The target is a RelE/ParE family toxin from a bacterial type II toxin-antitoxin system.

Target sequence: MQCTTHYPTREKVISRTTLRLTDAAASDLAEIWKHIAVEASEEIATRFLTCVVARFDQVLRFPMSGSPRPQLATHLRVIFHDNYAIYYLPRLNEIVIVRVLHGSRDLEAIAEEEGFAL

Starting design, a nanobody numbered sequentially from its first residue: QVQLVESGGGLVQAGGSLRLSCAASGFTFSILFMGWYRQAPGKEREFVAAIFWADGSTYYADSVKGRFTISRDNAKNTVYLQMNSLKPEDTAVYYCAVLGFSVYRSGGFFDYWGQGTQVTVSS

The two are predicted to dock like this:
């Protein structure tokens, strides 16, 4: 699996968009890494997460490119990498990565526990 | 500008203990984990331990489980590796590493490495 790095948004000073992970999203990434490390190797886990994080560039560059998921949370959008869904909120000057979840997860159950809330 | 400074290596008899430290500075990116790798002469660099920044959870290579403990000082971006019950096969250069991604540059996932600190375990 091969991934590339990206440049920031075109706006330099005033419109520069930052990216932030919620604690839940960061824990999601940690769990994904550990799961792959157990099943394959630490090296493979790191390479996979490199690809997942590289997809954050898509939403940083094109905040509205993900598909809406208003049924899960207001203004929530999703993009995909492999079998993982990257849920995010585009805000005025930041992108918030809310969750990173395997496609087999019960999204309705997570939403009922406010698992997509900031 | 990113700096990782390891310390605490040295010579120790088998069964002994050492504590490694790694102080990190100069980051303009979000940290996923900090950790330790090691490389013995003639061998590939191998993973030792990691601590995840978001929740403090840890992960250890099988070869060090129960003997090594990774921890961090939240206030100082510093991680520690307490190495107990050291064996001659633990002899290696130990490298501090950071895995993270840029909040100011799009998409990049990257690692940074310290210069290494020698650990030598005599029989």
């Amino acid at each position: 699996m091969q991934c590339t790095t990206h440049y920031p948004t075109r706006e330099k000073v005033i419109s520069r968009t930052t990216l932030r992970l919620t604690d839940a999203a960061a824990s999601d990434l940690a769990e994904i890494w550990k799961h792959i490390a157990v099943e394959a190797s630490e090296e493979i886990a790191t390479r996979f997460l490199t690809c997942v994080v590289a997809r954050f560039d898509q939403v940083l560059r094109f905040p509205m490119s993900g598909s809406p998921r208003p049924q899960l949370a207001t203004h929530l959008r999703v993009i995909f990498h492999d079998n993982y869904a990257i849920y995010y909120l585009p805000r005025l000057n930041e992108i918030v990565i809310v969750r990173v979840l395997h496609g087999s997860r019960d999204l309705e159950a997570i939403a009922e526990e406010e698992g997509f809330a900031l | 500008q990113v700096q990782l400074v390891e310390s605490g290596g040295g010579l120790v008899q088998a069964g002994g203990s050492l504590r490694l430290s790694c102080a990190a500075s100069g980051f303009t990116f979000s940290i996923l984990f900090m950790g330790w790798y090691r490389q013995a002469p003639g061998k590939e660099r191998e993973f030792v331990a990691a601590i995840f920044w978001a929740d403090g959870s840890t992960y250890y290579a099988d070869s060090v489980k129960g003997r090594f403990t990774i921890s961090r000082d939240n206030a100082k971006n510093t991680v520690y590796l307490q190495m107990n019950s050291l064996k001659p096969e633990d002899t290696a250069v130990y490298y501090c590493a950071v895995l993270g991604f840029s909040v100011y540059r799009s998409g990049g996932f990257f690692d940074y490495w310290g210069q290494g600190t020698q650990v030598t375990v005599s029989s």

All structures and effects described here come from computation, with mutants ranked by scores for the modelled interface; none of them has been measured in an experiment.

What happens when the starting design, which is the best design so far, takes tyrosine 104 to arginine and phenylalanine 109 to tyrosine, both in the third binding loop (CDR3)?

Result: The double mutant is predicted to be tolerated, with affinity about unchanged, so the starting design stays the best. Binder Tyr109 rests against target Thr50 and Val53, just as Phe109 does. Position 104 makes only slight contact before and after, moving from target Thr18 to Thr17. The likely reason for the neutral outcome is that tyrosine keeps the aromatic ring of phenylalanine.

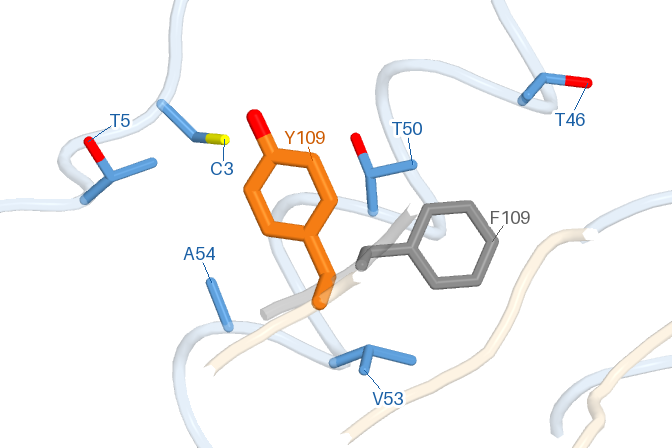
Phenylalanine 109 to tyrosine, with the old side chain in gray, the new one in orange and target residues, including Thr50 and Val53, in blue. Each close-up shows one of several predicted models, with close polar atoms joined by dashes; the text follows the consensus of the predictions, so the two can differ.

Can the best design so far accept tyrosine 59 to arginine in CDR2 together with leucine 99 to aspartate in CDR3?

Result: This mutant ranks far lower, and the best design so far is kept. In that design, binder Tyr59 lies against target Trp33, Ala37, Val38 and Glu42, while Leu99 touches target Thr46. With both mutations in place, the model no longer settles on a reliable binding arrangement. Two charged side chains probably suit these contact sites poorly, but the pair doesn't show which mutation does more harm.

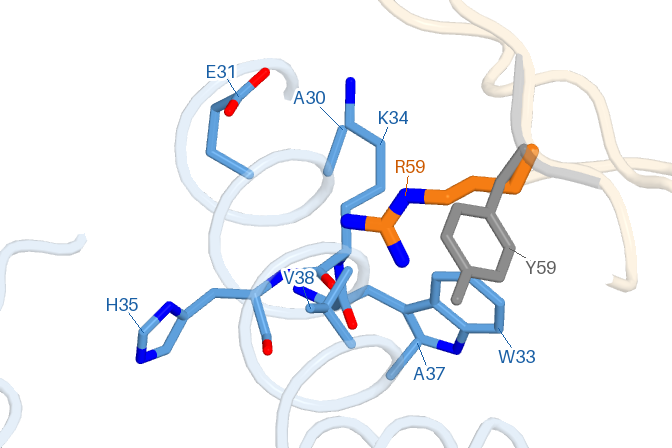
Tyrosine 59 to arginine, laid onto the earlier design's pose, near target Trp33, Lys34, Ala37 and Val38.

What if tyrosine 59 becomes glutamine instead, alongside leucine 32 to alanine in CDR1?

Result: The pair is predicted to be strongly damaging and isn't carried forward. Before the change, binder Leu32 sits against target Leu49, and Tyr59 covers target Trp33, Ala37, Val38 and Glu42. Afterward, neither position has a trustworthy placement. Alanine is smaller than leucine, and glutamine lacks tyrosine's ring, so lost contact surface is a reasonable inference, with the blame unshared between the two.

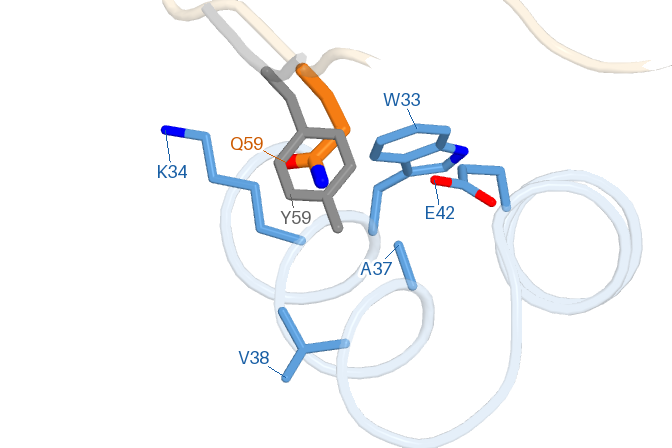
Tyrosine 59 to glutamine, with target Trp33, Lys34, Ala37, Val38 and Glu42.

What does a single mutation near the end of CDR3, aspartate 111 to tyrosine, do to the best design so far?

Result: It is predicted to boost binding, and this mutant becomes the best design so far. Binder Asp111 has no lasting contact with the target, whereas Tyr111 both hydrogen-bonds to target Thr46 and lies against it. Elsewhere, binder Leu32 gains contact with target Ala30, and binder Asp55 gains a hydrogen bond to target Ser27. Since this is the only mutation, the gain belongs to it; tyrosine probably helps by offering a large ring and a polar hydroxyl where a short acid reaches nothing.

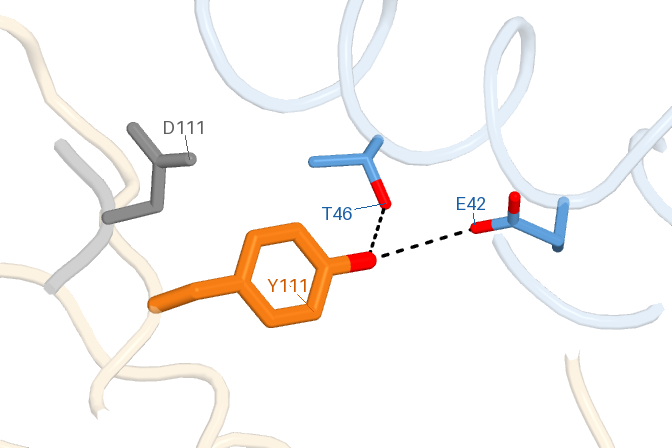
Aspartate 111 to tyrosine, with target Glu42 and Thr46.

With Tyr111 in place, how does the design respond to leucine 32 to glutamine and tyrosine 59 to asparagine?

Result: Predicted affinity is much lower, and the mutant is set aside. In the best design so far, binder Leu32 nestles against target Leu29, Ala30 and Trp33, and Tyr59 against target Trp33, Lys34, Ala37 and Val38. The double mutant has no dependable modelled pose. Both new side chains are polar amides, probably a poor exchange for greasy and aromatic ones here, though the two effects can't be separated.

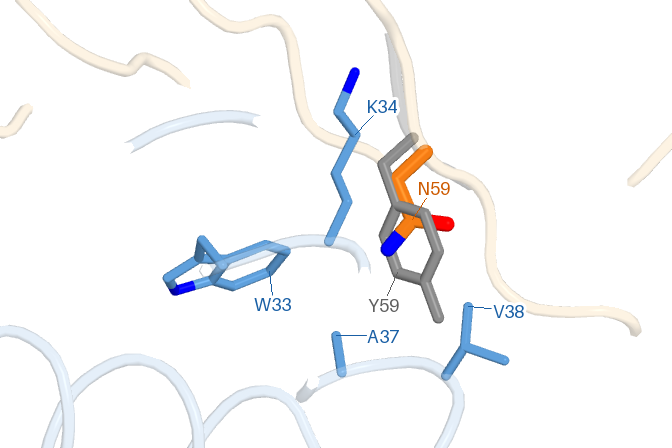
Tyrosine 59 to asparagine, laid onto the earlier design's pose, near target Trp33, Lys34, Ala37 and Val38.

Would histidine serve at position 32, in a mutant that also carries glycine 108 to isoleucine in CDR3?

Result: The mutant is predicted to bind far more weakly, leaving the best design so far unchanged. Binder His32 still meets target Leu29 and Ala30 and picks up Leu49, but it loses Trp33. Ile108 has no steady partner, where Gly108 lightly touches target Thr50 and Val53. Binder Tyr111 gains target Tyr7, while Tyr59 loses Lys34. These modest exchanges don't fully explain so large a drop, nor do they say which mutation causes it.

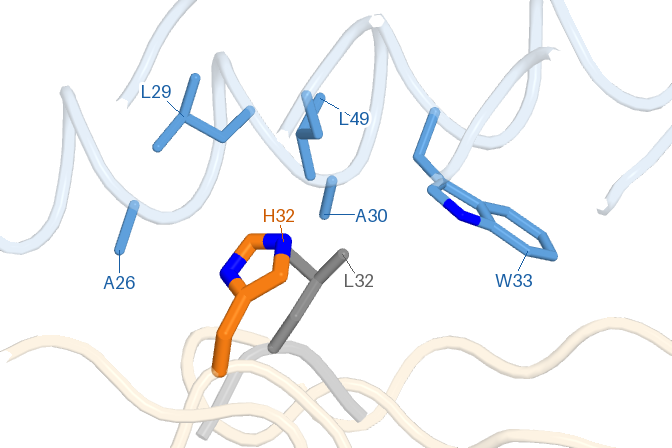
Leucine 32 to histidine, with target Ala26, Leu29, Ala30, Trp33 and Leu49.

How does the best design so far fare with tyrosine 59 to proline and phenylalanine 109 to tyrosine?

Result: This pair ranks lower and isn't adopted. Binder Pro59 keeps only target Trp33 and gives up Lys34, Ala37 and Val38, as expected for a smaller, ringed but non-aromatic side chain. Tyr109 still meets target Thr50 and Val53, trading Leu49 for Ala54. The whole pose shifts: binder Phe33 moves from target Trp33 to Thr46, and Leu99 gains Leu49 and Thr50. The earlier neutral mutant with Tyr109 makes proline 59 the likelier problem, though it was built on a different background.

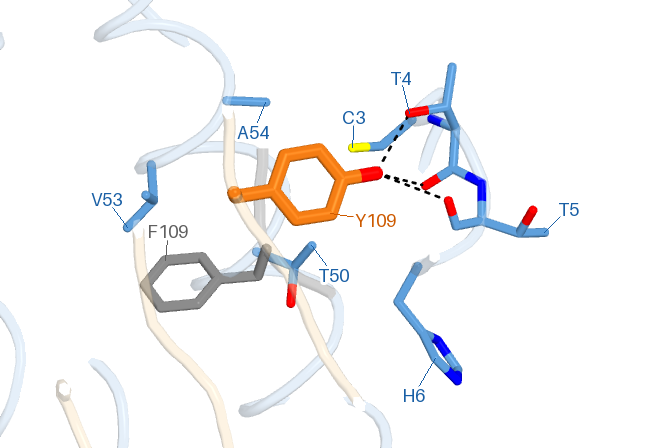
Phenylalanine 109 to tyrosine, with the old binder laid onto the new pose, near target Thr50, Val53 and Ala54.

What follows from serine 57 to tryptophan in CDR2 combined with phenylalanine 101 to tyrosine in CDR3?

Result: The combination is predicted to diminish binding, so the best design so far stands. Binder Ser57 hydrogen-bonds to target Lys34; Trp57 instead lies against Lys34 and Val38. Tyr101 keeps target Leu21 but swaps Leu29 and Val53 for Ala26. The pose moves, and although binder Asp55 gains a salt bridge with target Lys34, binder Phe47 loses Trp33 and Ala54 loses Ala26. Tryptophan's bulk may drive the shift, but the pair leaves this open.

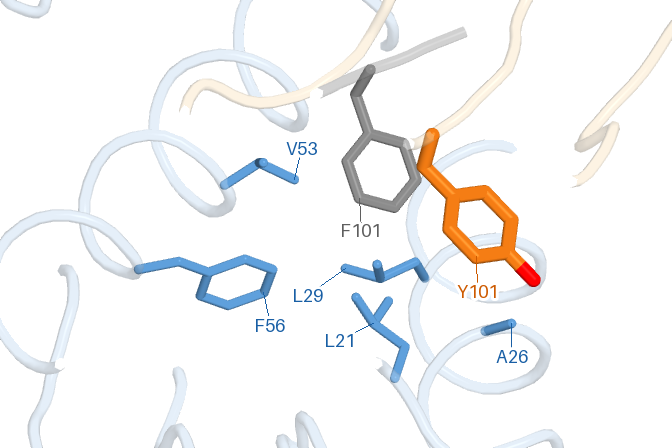
Phenylalanine 101 to tyrosine, with target Leu21, Ala26, Leu29, Val53 and Phe56.

Does the best design so far tolerate phenylalanine 33 to valine in CDR1 with tyrosine 104 to arginine in CDR3?

Result: No; this mutant is predicted to be highly damaging and is dropped. Binder Phe33 normally rests on target Trp33, and the side chain of Tyr104 hydrogen-bonds to the backbone of target Leu19. The mutant gives no reliable pose. Arginine 104 was tolerated in the starting design, which points, without proof, toward valine 33, whose small side chain lacks an aromatic ring to set against the tryptophan.

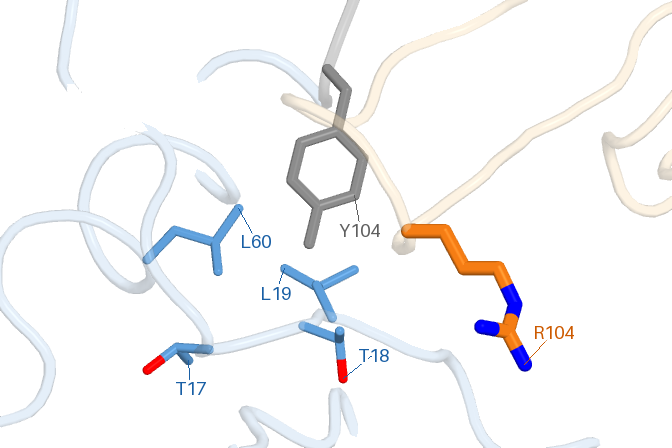
Tyrosine 104 to arginine, laid onto the earlier design's pose, near target Thr17, Thr18, Leu19 and Leu60.

What if alanine 54 in CDR2 becomes glutamine while phenylalanine 101 becomes tyrosine?

Result: The double mutant is predicted to bind more tightly and becomes the best design so far. Binder Ala54 only lies against target Ala26. Gln54 keeps that contact, and its side chain adds hydrogen bonds to target Asp23 and to the backbone of target Leu21. Tyr101 touches target Leu19, Leu21, Val53 and Phe56, losing Leu29. Glutamine's longer, polar side chain plausibly helps, but the two mutations arrive together and share the credit.

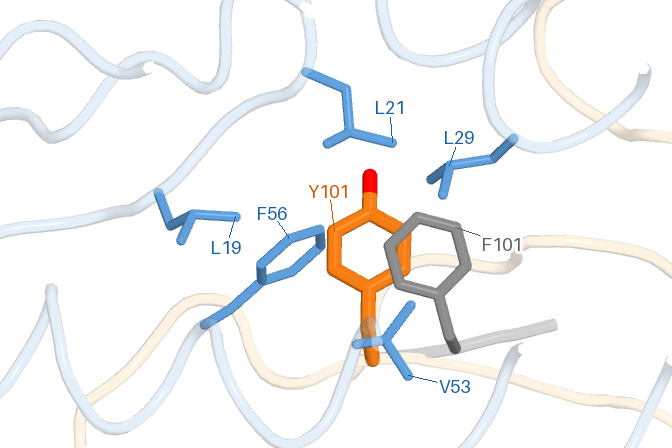
Phenylalanine 101 to tyrosine, with target Leu19, Leu21, Leu29, Val53 and Phe56.

Can arginine 105, in CDR3, be replaced by proline?

Result: Predicted affinity falls sharply, and the best design so far is retained. The side chain of binder Arg105 hydrogen-bonds to the backbone of target Val13 and lies along target Arg61; Pro105 has no lasting contact. Farther away, binder Gln54 loses its bond to the Leu21 backbone, Asp55 its bond to Ser27, and Leu32 its contact with Leu49. This is a single mutation, so the loss is its own. Proline's rigidity may disturb the loop, beyond the missing side chain.

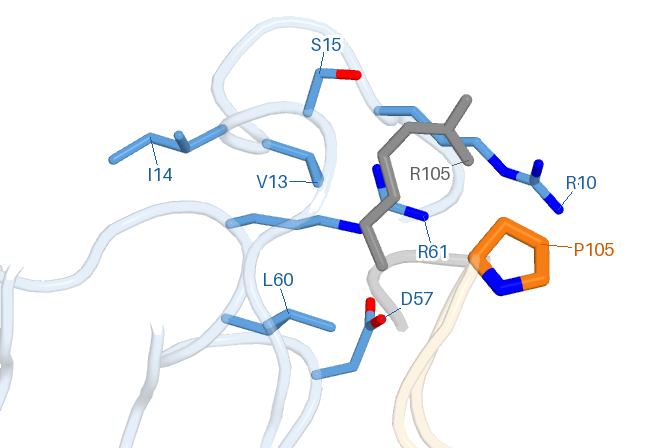
Arginine 105 to proline, with target Val13, Ser15, Asp57, Leu60 and Arg61.

How does the best design so far take phenylalanine 52 to tyrosine in CDR2 and glycine 100 to serine in CDR3?

Result: The mutant ranks far lower and goes no further. Binder Phe52 is pressed against target Ala30, Trp33 and Lys34, while Gly100 just grazes target Val53. No convincing pose remains after the change. Each mutation adds a hydroxyl, and there may be little room for one or both, but the model doesn't reveal which matters.

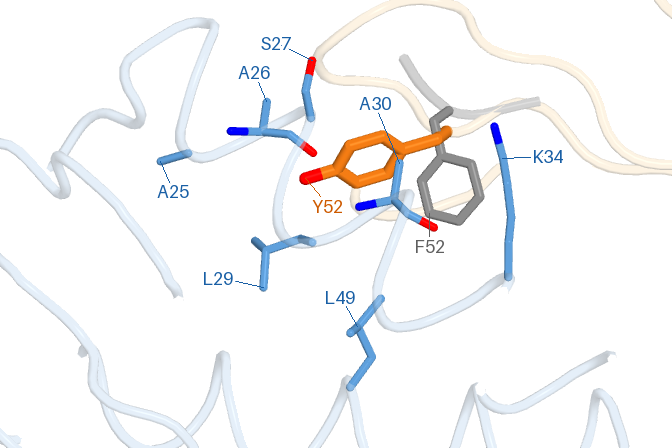
Phenylalanine 52 to tyrosine, laid onto the earlier design's pose, near target Ala26, Leu29, Ala30, Lys34 and Leu49.

What does phenylalanine 110 to tyrosine do, as a lone mutation in CDR3?

Result: It is predicted to be severely damaging, and the best design so far remains in place. Position 110 has no steady target contact with either residue, so the direct contacts can't account for the result. The pose does shift: binder Leu32 trades target Leu49 for Ala30 and Trp33, Gln54 loses its bond to the Leu21 backbone, and Asp55 loses Ser27. The added hydroxyl may unsettle the binder's own loop, but that is only a possibility.

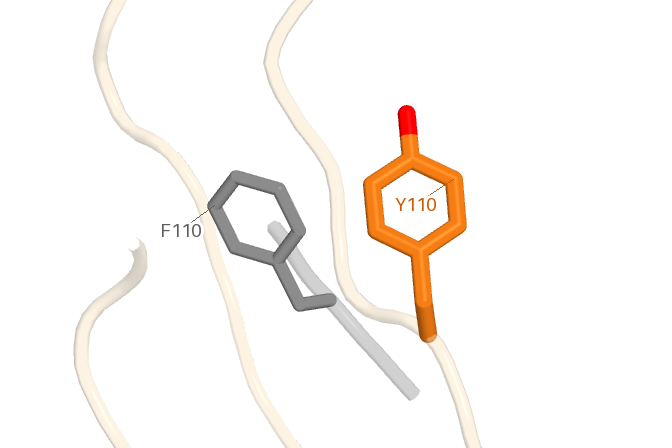
Phenylalanine 110 to tyrosine, with the old binder laid onto the new pose and no target residue close enough to draw.

Are leucine 99 to asparagine and tyrosine 104 to leucine, both in CDR3, acceptable together?

Result: The pair is predicted to bind more weakly and isn't carried forward. Binder Leu99 rests on target Thr50, but Asn99 only brushes Thr46. Tyr104 sits against target Thr18, and Leu104 makes just light contact with Thr18 and Leu60. Binder Tyr111 also loses Thr46, and Gln54 its bond to the Leu21 backbone. A polar side chain at 99 and a missing ring at 104 both plausibly cost contact, in unknown proportion.

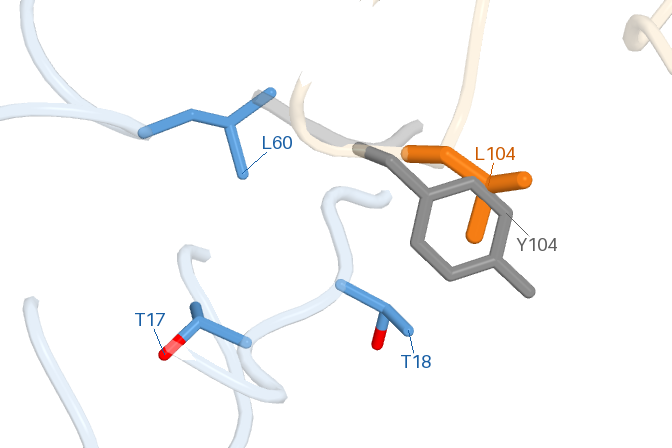
Tyrosine 104 to leucine, with target Thr17, Thr18 and Leu60.

What becomes of the best design so far with glutamine 54 to threonine and tyrosine 59 to aspartate, both in CDR2?

Result: Binding is predicted to be much weaker, and the mutant is rejected. Binder Thr54 still touches target Ala26 and bonds to Ser27, but loses the links to Asp23 and the Leu21 backbone. Asp59 has no lasting contact, giving up target Trp33, Lys34, Ala37 and Val38. The pose shifts, and binder Phe47 leaves Trp33 and Glu42. A short acid can't replace the broad aromatic surface of tyrosine, which likely contributes, although threonine 54 may add to the loss.

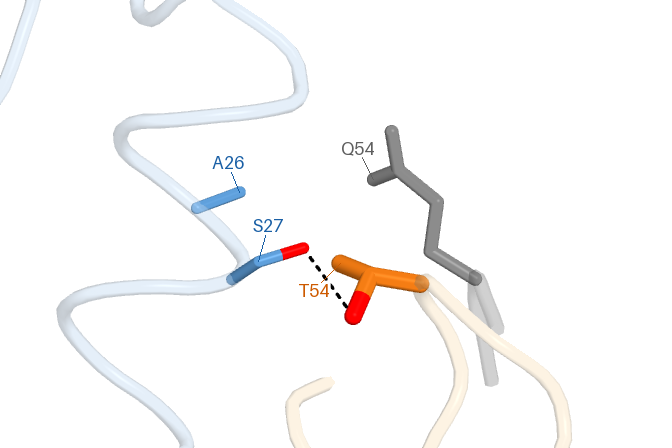
Glutamine 54 to threonine, with the old binder laid onto the new pose, near target Ala26 and Ser27.

How do aspartate 55 to valine in CDR2 and serine 102 to proline in CDR3 work together?

Result: This mutant ranks higher and becomes the best design so far. Binder Val55 gives up Asp55's hydrogen bond to target Ser27 but still rests against that residue. Ser102 barely meets target Leu19 and Leu60, whereas Pro102 lies against Phe56, Asp57 and Leu60. The backbone of binder Ser106 also gains a hydrogen bond to target Asp57, while Phe109 loses Thr50. The added nonpolar surface at 102 probably helps, but the share owed to each mutation is unknown.

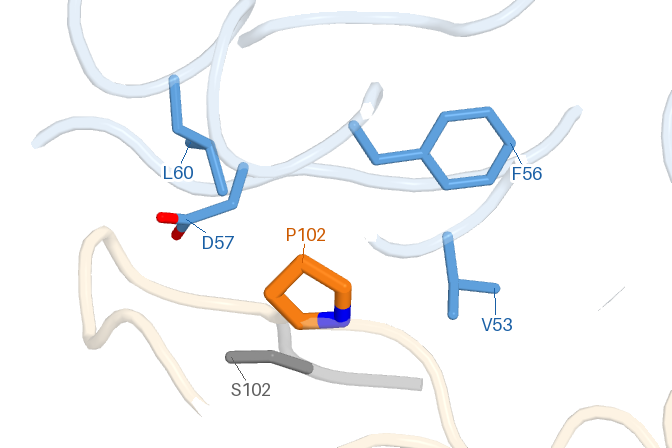
Serine 102 to proline, with target Val53, Phe56, Asp57 and Leu60.

Does the best design so far change with glutamine 54 to arginine and phenylalanine 109 to glutamate?

Result: Predicted affinity is about the same, so the mutant isn't carried forward. The side chain of binder Arg54 keeps the hydrogen bond to the Leu21 backbone and the contact with Ala26, and forms a salt bridge with target Asp23 in place of glutamine's hydrogen bond. Position 109 has no steady target contact in this design, before or after. Arginine's positive charge suits the acidic Asp23, which may explain why the swap is tolerated.

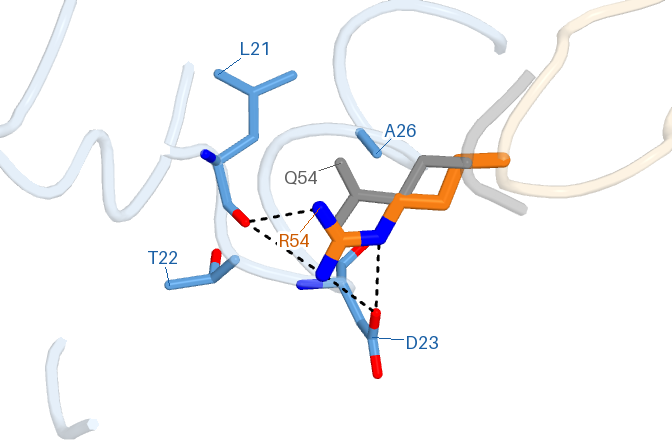
Glutamine 54 to arginine, with target Leu21, Thr22, Asp23 and Ala26.

What if arginine 105 becomes glycine, again with phenylalanine 109 to glutamate?

Result: The mutant is predicted to be tolerated, with no real change in rank, and the best design so far stays. Binder Arg105 lies against target Leu60 and Arg61, close to the like charge of Arg61; Gly105 touches Asp57, Leu60 and Arg61 only lightly. Binder Pro102 gains Val53, while the Ser106 backbone loses its bond to Asp57. Relief from the like charge may offset the lost contact. Glycine is flexible where proline is rigid, which fits their different outcomes at 105, though the backgrounds differ.

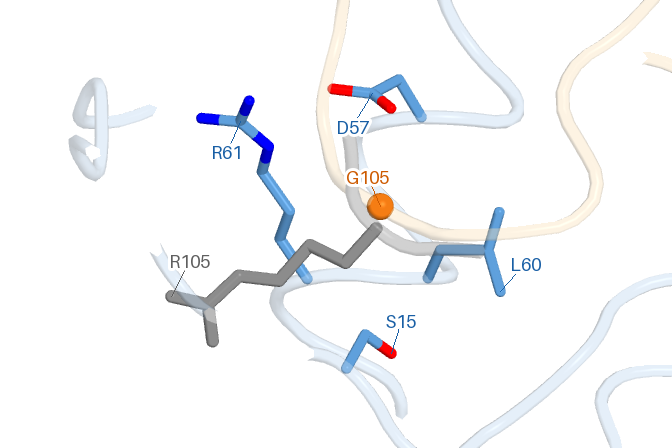
Arginine 105 to glycine, with target Ser15, Asp57, Leu60 and Arg61.

The overall best is the mutant that introduced Val55 and Pro102, which also carries Gln54, Tyr101 and Tyr111. It is predicted to bind far more tightly than the starting design.

Final design: QVQLVESGGGLVQAGGSLRLSCAASGFTFSILFMGWYRQAPGKEREFVAAIFWQVGSTYYADSVKGRFTISRDNAKNTVYLQMNSLKPEDTAVYYCAVLGYPVYRSGGFFYYWGQGTQVTVSS

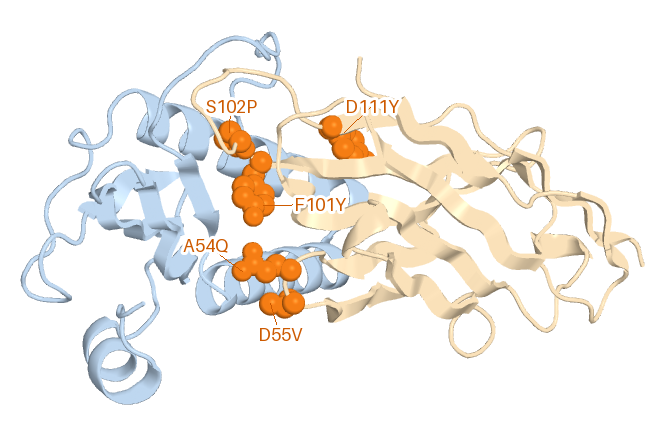
The whole final complex, with the target in pale blue, the binder in pale orange and the side chains that differ from the start as orange spheres.

What does this target want from a binder? The predictions favor a broad greasy and aromatic surface over the target helix around Trp33. Binder Tyr59 is central there: arginine, glutamine, asparagine, proline and aspartate all appear in lower-ranked mutants, though always beside a second mutation. Leu32 follows the same pattern with alanine, glutamine and histidine. Phe33 and Phe52 are best left as large aromatics, and Leu99 as a nonpolar residue, with the same caution about paired mutations. Phe47, never varied, also rests on Trp33.

At the edge near Leu21 and Asp23, position 54 favors a long polar side chain that can hydrogen-bond; glutamine serves, and arginine looks equally acceptable. Tyr111 is the clearest gain, reaching Thr46 where aspartate reaches nothing. Tyr101 and Pro102 offer nonpolar surface near Phe56, and Val55 rests on Ser27, but each of these arrives in a pair, and Tyr101 also appears in a weaker mutant beside Trp57.

Some positions forgive more. Position 109 accepts tyrosine or glutamate in neutral mutants, and 105 accepts glycine but not proline. Phe110 should stay, even though it has no steady target contact. Above all, the predictions advise against placing charged or small polar side chains where the binder covers Trp33 and its neighbors.